The surface covered by the binder on the iron transporter FeoA runs from a short helix, across a loop carrying leucine and proline, to the neighboring strands. Its middle is largely nonpolar, with glutamates and a lysine around it.

The target sequence is: MKKLSQLQIGKTGIIKEFTDLEMSLKLMEMGCLPGEEIKVERVAPLGDPIAVNVSGYMLSLRKQEASTIILQ

The binder is a nanobody, which starts as: QWQLVESGGGLVQAGGSLRLSCTASGFTVSSKWMGWYRQTAGNEREWVAAITARGRTVYADSVKGRFTISRDNAKNTVYLQMNSLKPEDTAVYYCAARRRHSGDEGGARLYWGQGTPVTVSS

Residues are numbered sequentially along each chain, without an antibody numbering scheme. The structures are computed, so every effect on binding is a prediction rather than a measurement.

At the outset, the binder's W33 in CDR1 lies against target L33 and E36 and hydrogen-bonds to the backbone of target P34. CDR2 covers target G35, framework residues meet the helix, and CDR3 reaches target E29 and L33. Edits always name binder residues, and each mutant is built on the running best.

What does E105G do in CDR3? Predicted binding stays about the same. Neither glutamate nor glycine makes a lasting contact here. Elsewhere, binder L110 gains a backbone hydrogen bond to target E29, while binder K64 nears the like charge of target K16. The start remains the running best.

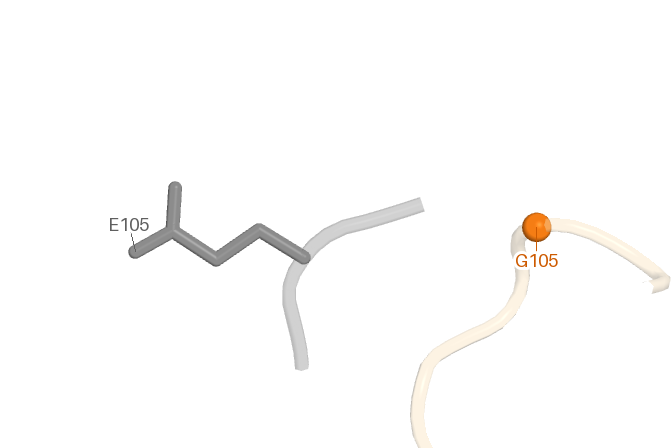
E105G, with the old binder laid onto the new pose and no target residue near enough to draw; close-ups show old side chains in gray, new ones in orange and target residues in blue. Throughout, dashed lines are the polar contacts of just the one model drawn; the text follows the consensus of the predictions, so the two can differ.

What if two CDR3 arginines are exchanged, in R98L/R109Y? Computed binding hardly moves, and neither edit is kept. Leucine rests on target L33 as arginine did, while tyrosine only grazes target E29, giving up a hydrogen bond to its backbone. Neither positive charge appears essential.

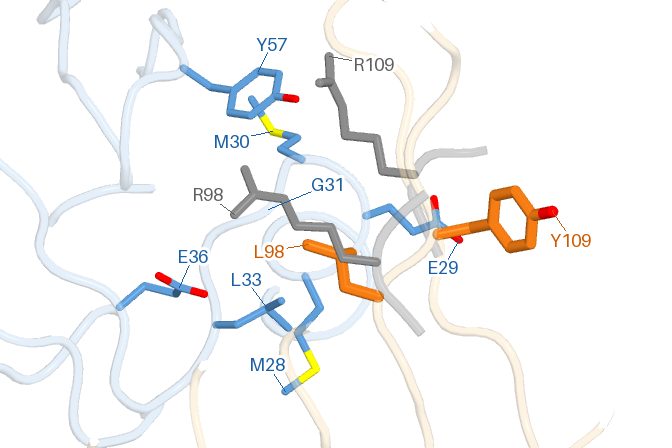
R98L/R109Y beside target M28, E29, M30, G31, L33, E36 and Y57.

How does R56F/R109K fare? The modelled interaction gets weaker. The arginines had hydrogen-bonded to the target backbone, R56 of CDR2 at G35 and R109 at E29. The mutant cannot be placed reliably, so its contacts are unknown, and neither edit can be singled out.

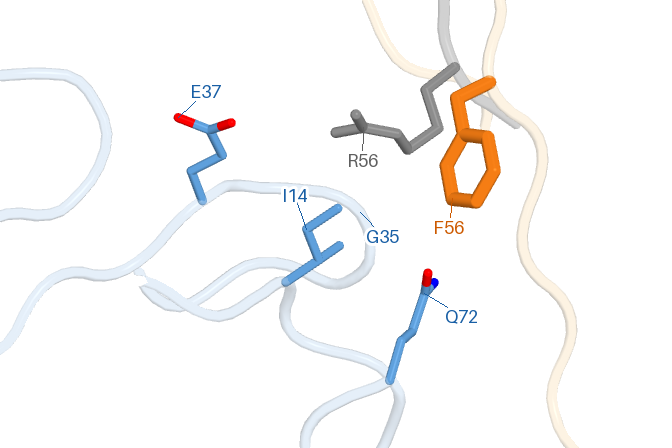
R56F with target I14, G35, E37 and Q72.

And L110R, which adds a charge to CDR3? Predicted binding is weaker. Leucine had rested against target E29, and although arginine might seem a natural partner for a glutamate, no dependable pose emerges. A nearby opposite charge does not guarantee a salt bridge.

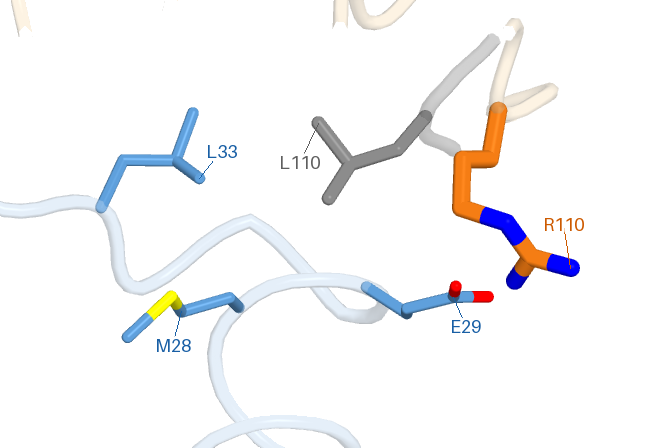
L110R laid onto the earlier pose, near target M28, E29 and L33.

What comes of editing all three CDRs with W33R/R56L/R109I? Computed binding goes down sharply. The mutant removes the tryptophan ring from target L33 and E36, and replaces the hydrogen-bond partners of the target backbone at P34, G35 and E29. Its placement is uncertain, and the loss cannot be divided among the edits.

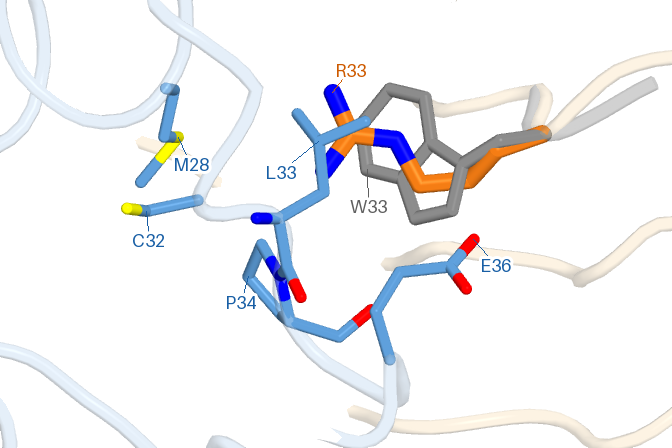
W33R laid onto the earlier pose, with target M28, C32, L33, P34 and E36.

Where does R109L/L110Y stand? It is inferior by the score. Both original residues touched target E29, one by a hydrogen bond and one by packing. With no trustworthy pose, what their replacements do remains open.

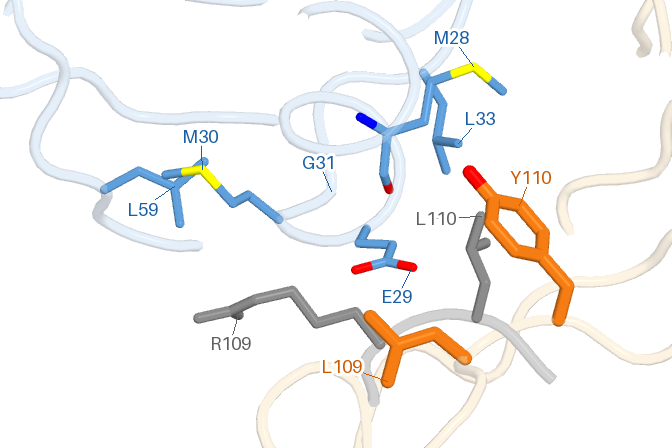
R109L/L110Y among target M28, E29, M30, G31, L33 and L59.

What about L110N, a polar residue of similar size? Predicted binding weakens, and the model settles on no clear arrangement. Since arginine and asparagine both fall short, leucine's nonpolar packing beside target E29 probably matters.

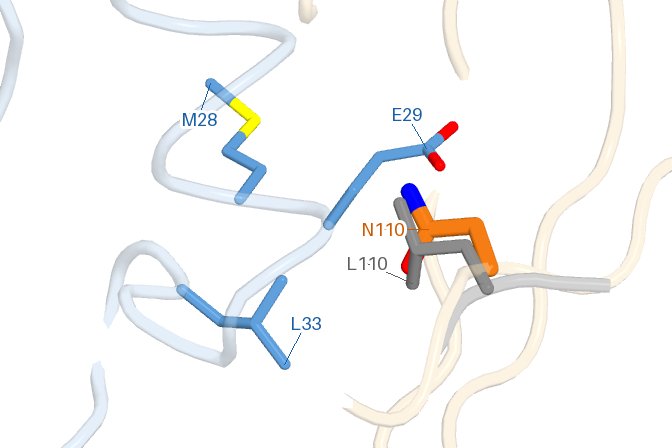
L110N laid onto the earlier pose, beside target M28, E29 and L33.

How do two tyrosines compare, in W33Y/L110Y? The modelled interaction weakens. Tyrosine offers a smaller ring than the tryptophan on target L33, and is bulkier and more polar than the leucine on target E29. Either difference could matter, but the pose is too uncertain to tell.

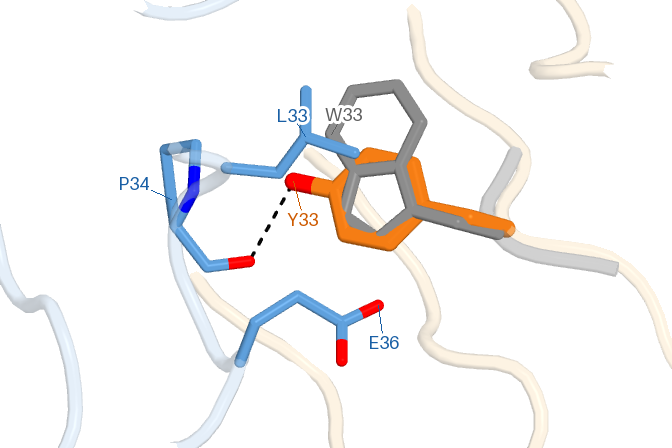
W33Y with target L33, P34 and E36.

What follows from R98F alone? Predicted binding is stronger, and this mutant becomes the running best. Phenylalanine keeps the contact with target L33 and adds target G31, while binder W33 now reaches target M28. Leucine brought no such gain alongside R109Y, which suggests that a flat ring suits this patch in a way that nonpolar character alone does not.

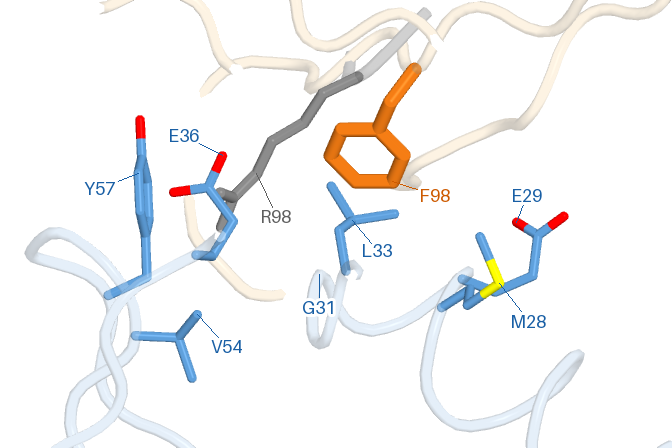
R98F among target M28, E29, G31, L33, E36, V54 and Y57.

What happens with F98H/D104G/E105G? Computed binding goes up, and all three edits carry forward. Histidine keeps a ring on target L33, lies against target E29, and hydrogen-bonds to the backbone of target M28 and E29. Binder positions 104 and 105 make no stable contact before or after. The new bonds are a plausible cause, though shedding two negative charges near an acidic surface may also contribute.

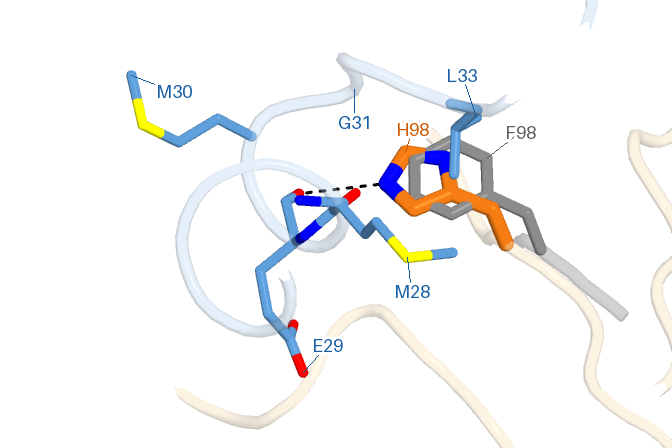
F98H beside target M28, E29, M30, G31 and L33.

What do two isoleucines bring, in V58I/R109I? The modelled interaction gets much weaker. Binder I58 adds target K16 to valine's contacts with P34 and G35, but the pose shifts. Position 109 loses its faint touch on target E29, and binder L110 no longer packs there. An extra contact may be worth little if the rest of the interface is displaced.

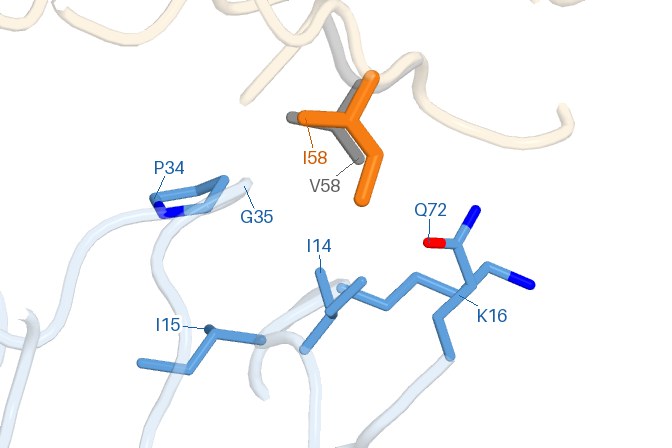
V58I with target I14, I15, K16, P34, G35 and Q72.

How does G104S/A108G, a reshuffle of small CDR3 residues, turn out? It is superior by the score and becomes the running best. Where alanine only brushed target E29, glycine forms a backbone-to-backbone hydrogen bond, perhaps because it can approach more closely. Serine just reaches target Y57. The binder's H98 and L110 lose their hydrogen bonds to E29, while its framework gains packing, E44 on target L21 and W47 on target K16 and E17. The credit belongs to the pair of edits.

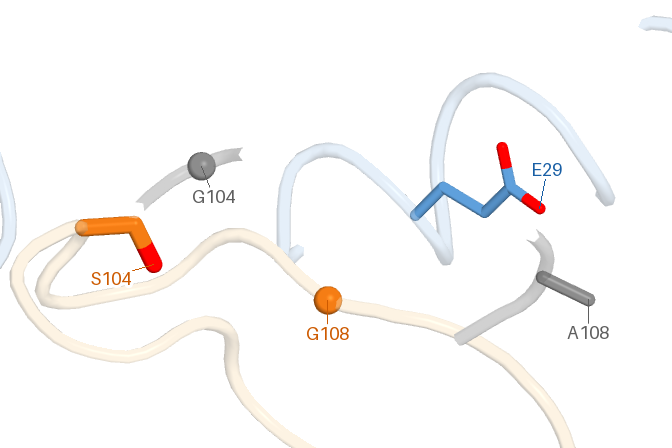
G104S/A108G near target E29, with the old binder laid onto the new pose.

What does H98Q change? Computed binding goes down. Glutamine keeps both the hydrogen bond to the backbone of target M28 and the packing on target L33, so the contacts do not explain the drop. A rigid ring may simply fit better than a flexible amide.

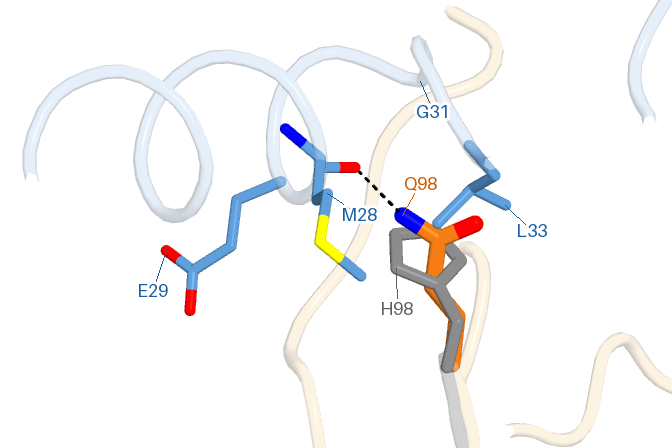
H98Q beside target M28, E29, G31 and L33.

And R56K/T57P/H101R? Predicted binding is weaker. In the running best, binder R56 lies on target I14 and G35, bonds to the G35 backbone and forms a salt bridge with target E37. Lysine merely skims I14 and G35, and binder V58 loses target P34. Positions 57 and 101 have no lasting contact either way, although proline could distort CDR2, so lysine need not be the cause.

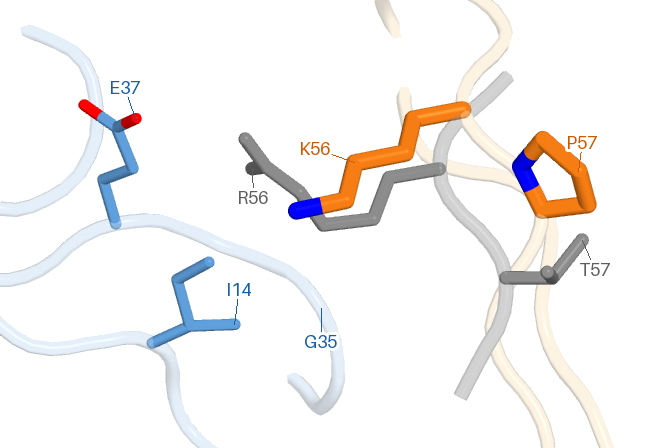
R56K/T57P with target I14, G35 and E37.

What is the effect of a branched side chain, in G108I? Computed binding falls steeply. Isoleucine packs against target E29 and M30, but glycine's backbone bond to E29 disappears, as does the bond from binder H98 to target M28. Bulk here seems to hold CDR3 away from the target backbone.

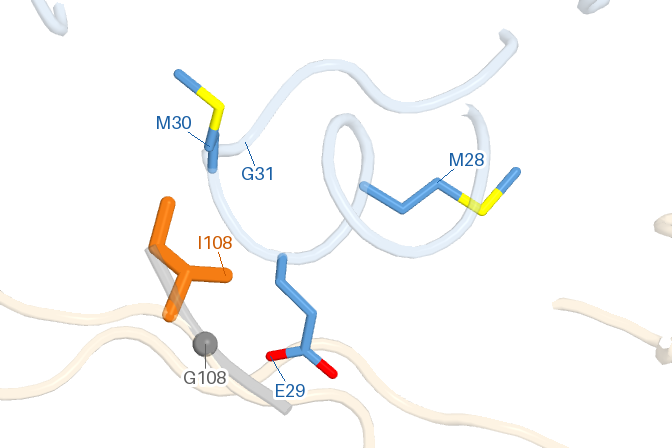
G108I beside target M28, E29, M30 and G31.

How does W33L/G108R/L110F compare? It is far inferior by the score, and the binder sits in a different pose. The new leucine meets target M28 and E29, without tryptophan's hold on target L33 and P34. Arginine finds no stable partner where glycine bonded to E29, and position 110 moves from target M28 to E22 and L25. No single edit can be blamed.

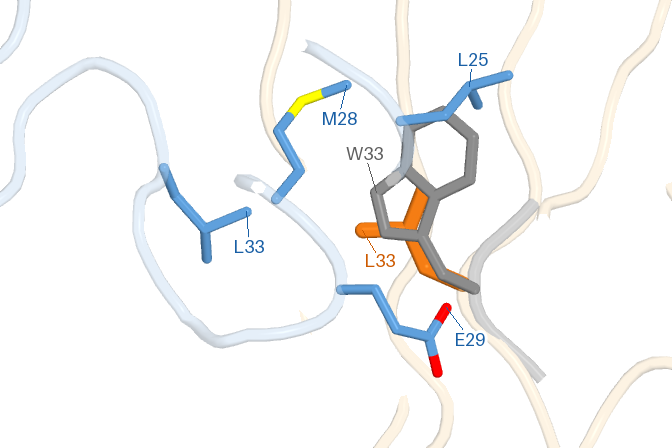
W33L with target L25, M28, E29 and L33, the old binder laid onto the new pose.

What about S104L? The modelled interaction is essentially unchanged, so serine stays. Both side chains only graze target Y57, and a regained backbone bond from binder L110 to target E29 brings no evident benefit.

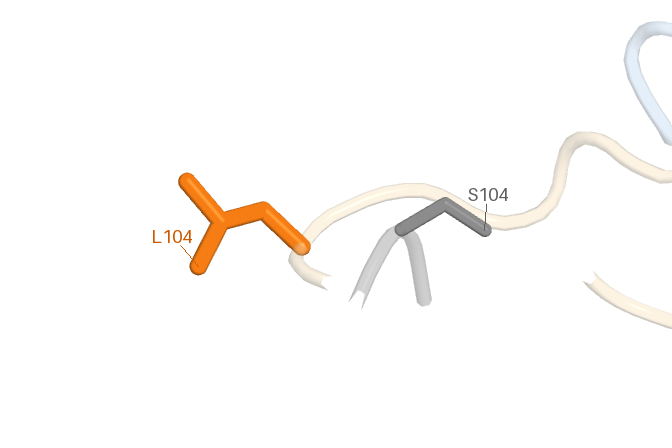
S104L, with the old binder laid onto the new pose and no target residue within drawing range.

Where does R56A/S104M land? Predicted binding is about level, and the running best holds. Alanine gives up the salt bridge to target E37 and the bond to target G35, while methionine, like serine, scarcely meets target Y57. Framework packing rearranges, with binder Y37 and R45 replacing E44 on target L21, and binder W47 moving from target K16 and E17 to M28. That may compensate, but R56 looks less necessary than its contacts suggest.

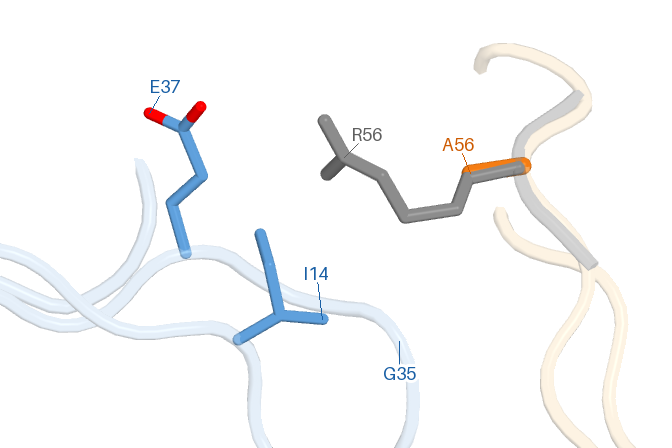
R56A with target I14, G35 and E37.

The best design overall carries R98H/D104S/E105G/A108G, and its predicted binding is far stronger than that of the start, with a confidently modelled interface. Its sequence is: QWQLVESGGGLVQAGGSLRLSCTASGFTVSSKWMGWYRQTAGNEREWVAAITARGRTVYADSVKGRFTISRDNAKNTVYLQMNSLKPEDTAVYYCAAHRRHSGSGGGGRLYWGQGTPVTVSS

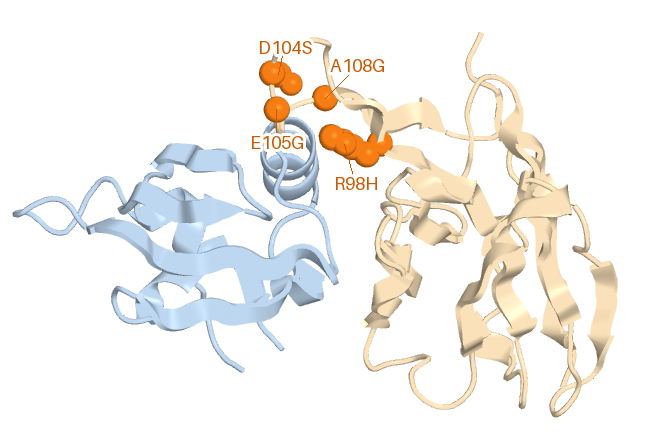
The whole final complex, with the target in pale blue, the binder in pale orange and the side chains that differ from the start as orange spheres.

What, then, does FeoA want from a binder? The predictions favor nonpolar cover over target M28, L33 and P34, together with hydrogen bonds to the exposed backbone. On the binder, that means tryptophan at 33, though it is only ever replaced alongside other edits, and leucine at 110. Position 98 favors a ring, with histidine also bonding to target M28, and 108 favors glycine, whose backbone meets that of target E29. Binder E44, W47, T52, R56 and V58 complete the packing, and D61 pairs with target K16. Position 104 is tolerant, and 56 can accept alanine in at least one combination.

The predictions argue against bulk at 108, a polar or charged residue at 110 and glutamine in place of histidine at 98. They also disfavor combinations that replace W33 or move CDR3 off the end of the target's helix, even when new contacts appear elsewhere.